# Design review: a nanobody against a DUF3310 domain-containing protein

The site on this DUF3310 domain-containing protein posed a problem of mixed chemistry. Its helices presented nonpolar side chains among carboxylates, amides and histidines, so a binder had to cover greasy surface without stripping polar groups of water and leaving them unpaired. All structures and binding effects described here were predicted, not measured.

Target sequence: MADDPINPKHYAGTECAEIGERLTGNSYQVLKYNWRLGKKDAATIELGKSIWYLDREIELAWAGWRPPTALVLPTDAWFYERYRHRDDHVQAVAINLINWNRHGDRDCLHILRAELTKLHHTLEENN

Starting nanobody: QVQLQESGGGLVQPGGSLRLSCAASGTIVSERNLGWYRQAPGKERELVASIYGPTYKFYAESVEGRFTISRDNVKNTLYLQMNSLKPEDTAMYYCRDFSKKSWGQGTQVTVSS

Numbering is sequential along each chain and follows no antibody scheme. Each variant was made from, and compared with, the best design so far, called the template.

## 1. N33W and G53I

N33W with G53I made essentially no difference to predicted complex formation, and the template was retained. In CDR1, binder Asn33 had hydrogen-bonded to target Asp76 and Tyr80, and in CDR2 the Gly53 backbone had bonded to the same tyrosine. The bulkier variant could not be placed reliably, leaving the tie unexplained.

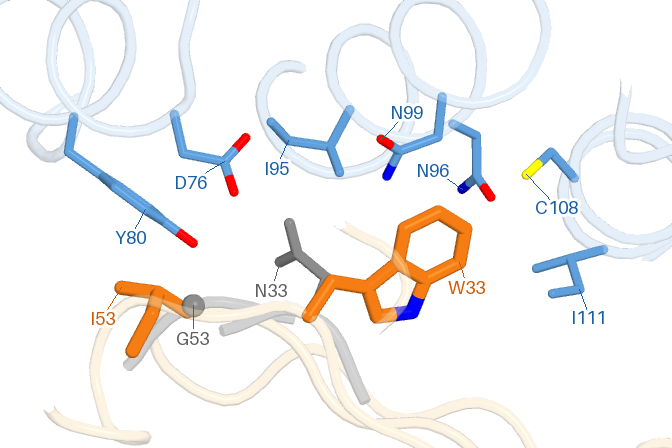
N33W and G53I near target Asp76, Tyr80 and Ile95, with old side chains gray, new ones orange and target residues blue. Each close-up shows one of several predicted models, with close polar atoms joined by dashes; the discussion ignores those that don't recur across predictions.

## 2. N33W, Y56K and R96H

With N33W, Y56K and R96H on the binder, predicted binding went down against the template. Binder Tyr56 had rested against target Asp88 and Ala92, while CDR3 Arg96 had formed a salt bridge with target Asp105. Histidine, shorter and mostly neutral, would probably not sustain that bridge, but the pose was uncertain and no mutation was isolated.

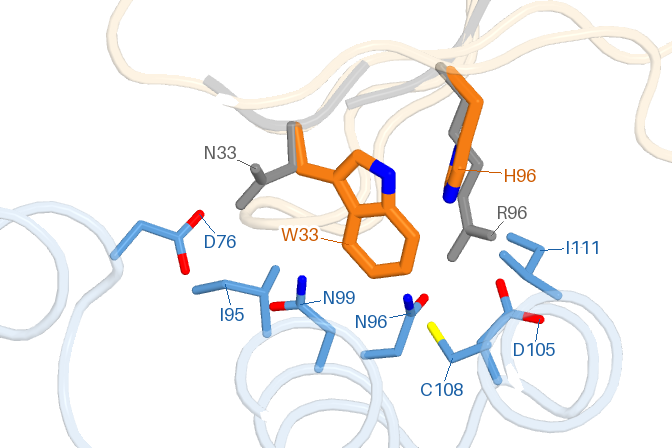
N33W and R96H, laid onto the earlier design's pose, near target Asp76, Asn96 and Asp105.

## 3. F58Y, R96F and F98M

Under F58Y, R96F and F98M, modelled binding suffered. Binder Phe58 had lain against target Ala114, Glu115 and Lys118, and binder Phe98 against target Ile111. No dependable pose emerged. As in the previous variant, binder Arg96 was gone, making its salt bridge a plausible suspect.

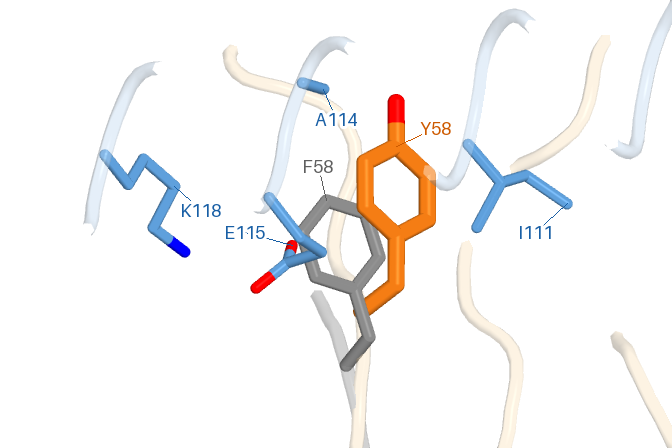
F58Y beside target Ile111, Ala114, Glu115 and Lys118.

## 4. F98M

The F98M variant was predicted to bind more strongly than the template, and replaced it. In CDR3, Met98 kept the contact with target Ile111 and the backbone hydrogen bond to target His103, and its backbone also reached target Asn99. The flexible side chain may have let the loop settle while still covering the isoleucine.

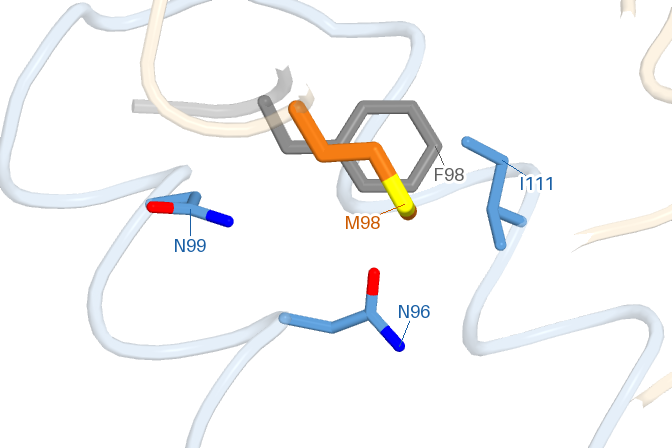
F98M beside target Asn96, Asn99 and Ile111.

## 5. S99N

S99N underperformed the template by a wide margin in predicted binding. Binder Ser99 had only grazed target Asp76, Asn99, Arg102 and His103. The larger amide may have crowded CDR3, but such light contacts and an unresolved new pose did not explain the loss.

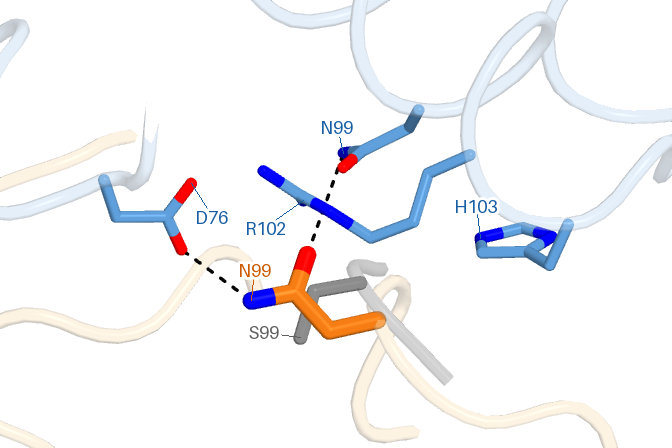
Binder S99N among target Asp76, Asn99, Arg102 and His103.

## 6. Y52F and F58Y

The consequence of Y52F with F58Y was a large loss in predicted complex formation. Binder Tyr52 had nestled against target Ala92, Ile95 and Glu115 and hydrogen-bonded to target Asn96 and Glu115. The variant removed a hydroxyl there and added one to binder Phe58, near target Glu115 and Lys118. Without a credible pose, either change could have been responsible.

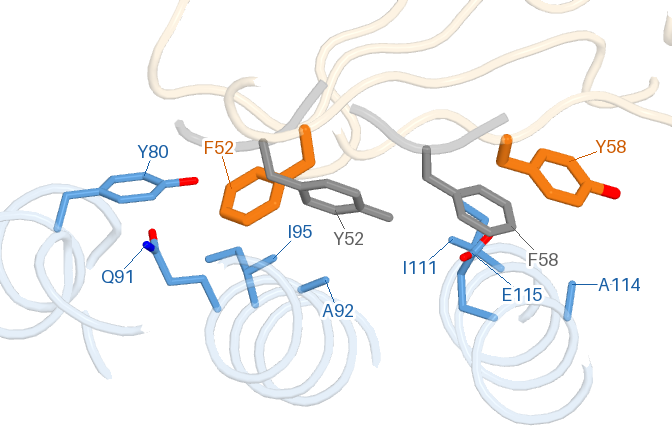
Y52F and F58Y near target Ala92, Ile95, Ala114 and Glu115.

## 7. Y52F and S99N

With Y52F and S99N on the binder, computed binding fell far below the template's. The variant lacked the Tyr52 hydroxyl and found no settled placement. Since S99N had been very costly alone, this pair said little about the hydroxyl.

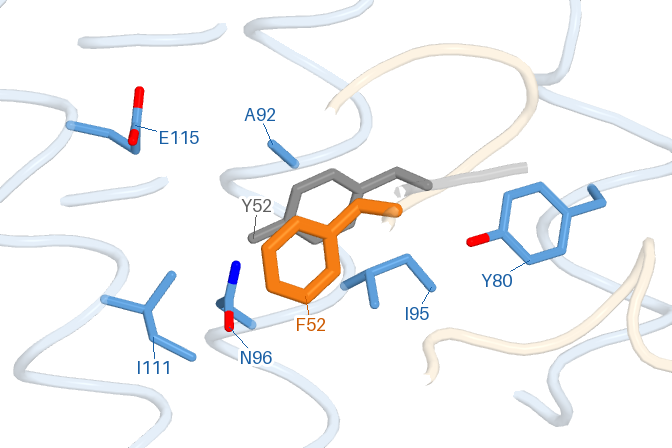
Y52F near target Ala92, Ile95, Asn96 and Glu115.

## 8. R32L, F58N and K100N

As for R32L, F58N and K100N, predicted binding suffered badly. Binder Arg32 had made no lasting contact, and binder Lys100 had merely brushed target His103. Taking the Phe58 ring away from target Glu115 and Lys118 was the most direct candidate cause, although the pose was unreliable and losing positive charge near an acidic surface could also have mattered.

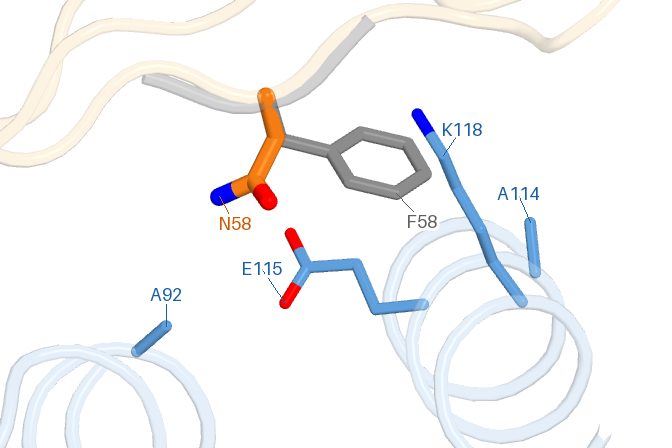
F58N, laid onto the earlier design's pose, near target Ala114, Glu115 and Lys118.

## 9. Y52F

The variant carrying Y52F alone was predicted to bind far more weakly than the template. Only the hydroxyl had been removed, yet the binder could no longer be positioned with confidence. This suggested that the hydrogen bonds to target Asn96 and Glu115 helped anchor this template.

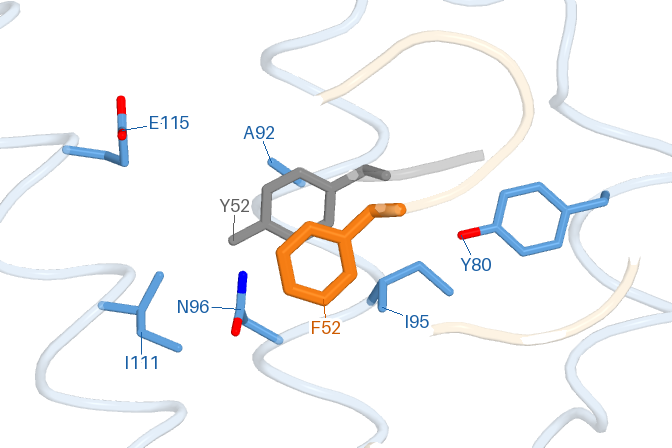
Y52F among target Tyr80, Ile95, Asn96 and Glu115.

## 10. Y52L and F58Y

The pair Y52L and F58Y greatly underperformed the template in modelled binding. Leucine offered neither the ring nor the hydroxyl of binder Tyr52, so the same polar links were presumably lost. No trustworthy pose was available, and the share due to F58Y remained unknown.

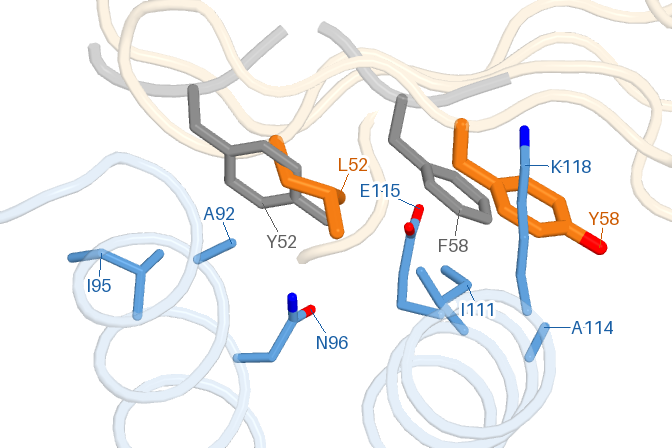
Y52L and F58Y near target Ala92, Asn96, Glu115 and Lys118.

## 11. N33I and R96L

N33I with R96L brought a large loss in predicted complex formation. In the template, binder Asn33 hydrogen-bonded to target Tyr80 and touched Ile95, while binder Arg96 formed salt bridges with target Asp105 and Asp107. The new geometry was uncertain, but aliphatic side chains could supply none of those polar interactions, a likely reason for the loss.

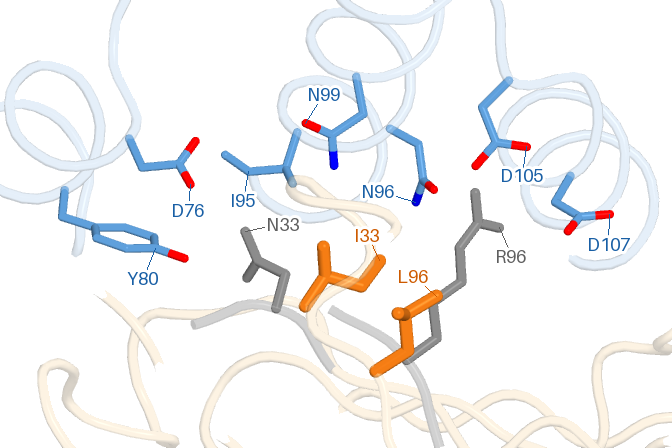
N33I and R96L near target Tyr80, Ile95, Asp105 and Asp107.

## 12. Y56V

With Y56V on the binder, predicted binding was sharply down, and the template still carried only F98M. The Tyr56 ring had covered target Asp88 and Ala92. A short, branched valine may have been unable to fill that space in this template, though no firm pose confirmed it.

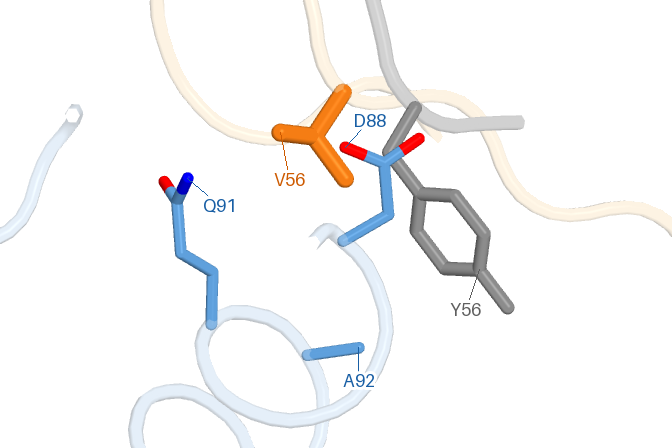
Y56V beside target Asp88, Gln91 and Ala92.

## 13. E31V, Y56V and F58Y

Under E31V, Y56V and F58Y, predicted binding improved, and all three mutations entered the template. The pose shifted. Binder Val56 met target Asp88, Ala92 and Glu115, while the ring at binder position 58 moved from target Glu115 and Lys118 to Ile111 and Ala114. Binder Glu31 had skimmed target Tyr80, whereas Val31 had no steady partner.

Elsewhere, binder Arg32 reached target Tyr80, and framework Tyr37 left target Ile111 to hydrogen-bond with Asp107. The hydrogen bonds from binder Asn33 to target Tyr80 and from binder Tyr52 to target Asn96 disappeared. Because Y56V had been harmful alone, one or both companions apparently changed its setting, perhaps by removing a negative charge or favoring the shifted pose.

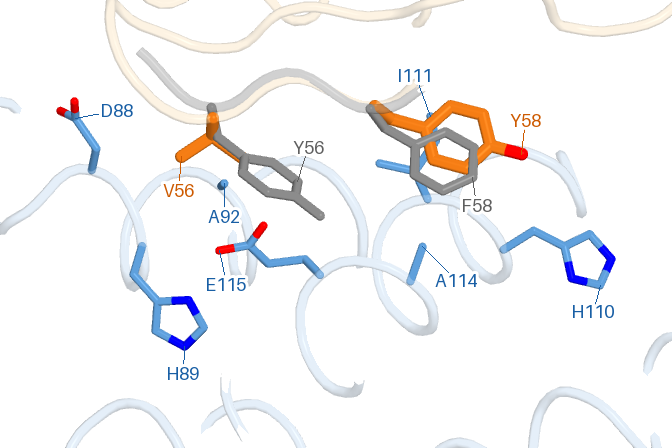
Y56V and F58Y, with the old binder laid onto the new pose, near target Asp88, Ala92, Ile111 and Ala114.

## 14. Y52D

The Y52D variant's predicted binding was far weaker than the template's. After the shift, binder Tyr52 had hydrogen-bonded to target Gln91 and pressed against Gln91, Ala92 and Ile95. Aspartate probably forfeited that packing and brought negative charge toward target carboxylates, although its placement was unresolved.

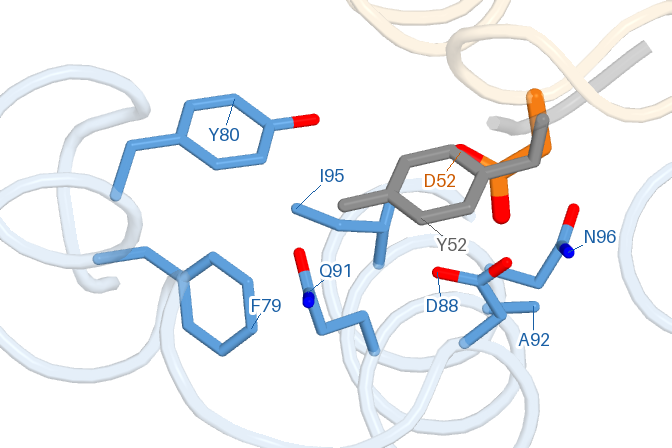
Y52D near target Asp88, Gln91, Ala92 and Ile95.

## 15. S30P and V56A

The pair S30P and V56A outperformed the template in predicted binding and was carried forward. Binder Ser30 had lacked a stable contact, but Pro30 lay against target Tyr80, a favorable kind of pairing between proline and an aromatic ring. Binder Ala56 gave up the valine's packing and only brushed target Ala92 and Glu115.

Binder Val29 gained contact with target Ala77, and binder Ser50 with target Ile111. Binder Arg32 moved from target Tyr80 to Asp76, while binder Asn33 left target Ile95 and Tyr52 lost its hydrogen bond to target Gln91. Better CDR1 seating may have outweighed the losses, but neither mutation was tested alone.

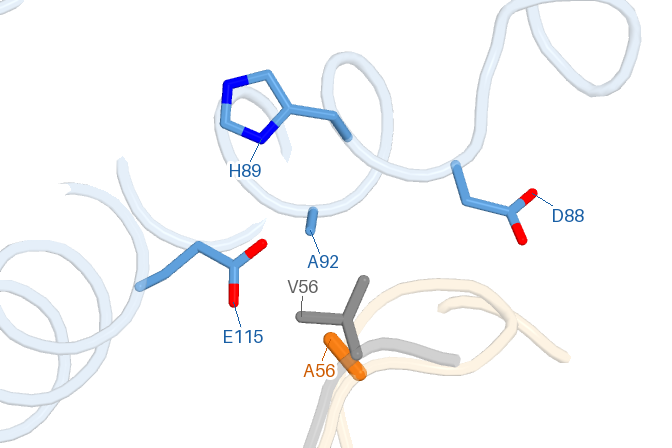
V56A near target Asp88, His89, Ala92 and Glu115.

## 16. R32S and Y52F

R32S with Y52F produced a gain in predicted complex formation, and the variant became the template. Binder Ser32 hydrogen-bonded to target Asp76 in place of the arginine's salt bridge and packing. Binder Phe52 lost the hydrogen bond to target Glu115 but sat against Asn96 and Glu115 as well as Ala92 and Ile111. Binder Asp97 came close to target Asp76, a possible repulsion.

Y52F had been very costly in variant 9. The hydroxyl may have mattered less once its bond to target Asn96 was gone, although compensation by R32S could not be excluded.

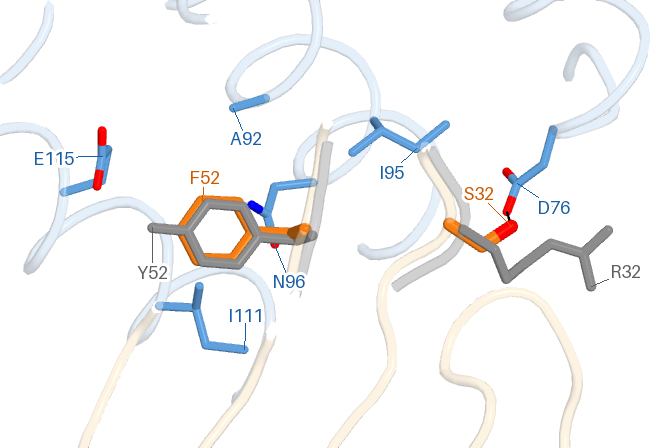
Y52F and R32S near target Asp76, Ala92, Asn96, Ile111 and Glu115.

## The resulting design and what the target wants

Variant 16 was the best overall, with a confidently modelled interface and predicted binding far better than at the start. It carried S30P, E31V, R32S, Y52F, Y56A, F58Y and F98M.

Final sequence: QVQLQESGGGLVQPGGSLRLSCAASGTIVPVSNLGWYRQAPGKERELVASIFGPTAKYYAESVEGRFTISRDNVKNTLYLQMNSLKPEDTAMYYCRDMSKKSWGQGTQVTVSS

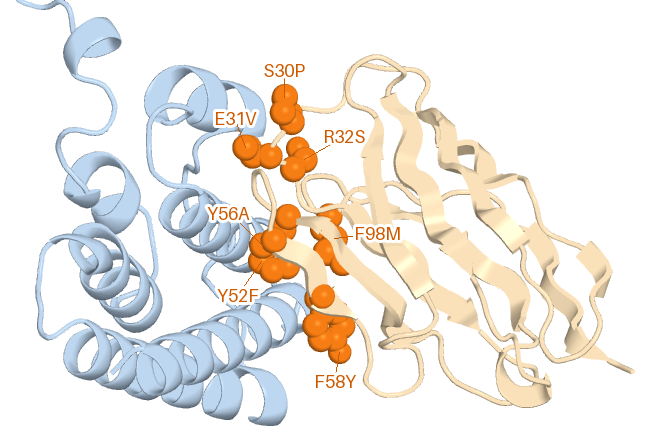
The whole final complex, with the target pale blue, the binder pale orange and side chains that differ from the start as orange spheres.

The predictions favored nonpolar cover for target Tyr80 and Ile111. Binder Val29, Pro30 and Val31 gathered on the tyrosine, while Leu47, aromatic rings at 52 and 58, and a flexible Met98 covered the isoleucine. Only F98M earned its place in isolation. Polar partners completed the interface: binder Arg96 for target Asp105, binder Asn33 for target Asn96, and the hydroxyl-bearing binder residues Ser32, Tyr37, Thr55 and Tyr58 for target Asp76, Asp107, Asp88 and His110, respectively.

The predictions disfavored aspartate at binder position 52, asparagine at binder position 99, and every combination that removed Arg96 or the ring at 52 or 58. The Tyr52 hydroxyl and the bulk of Tyr56 depended on context: each was costly to remove alone in the earlier pose, yet dispensable alongside other mutations in the shifted one.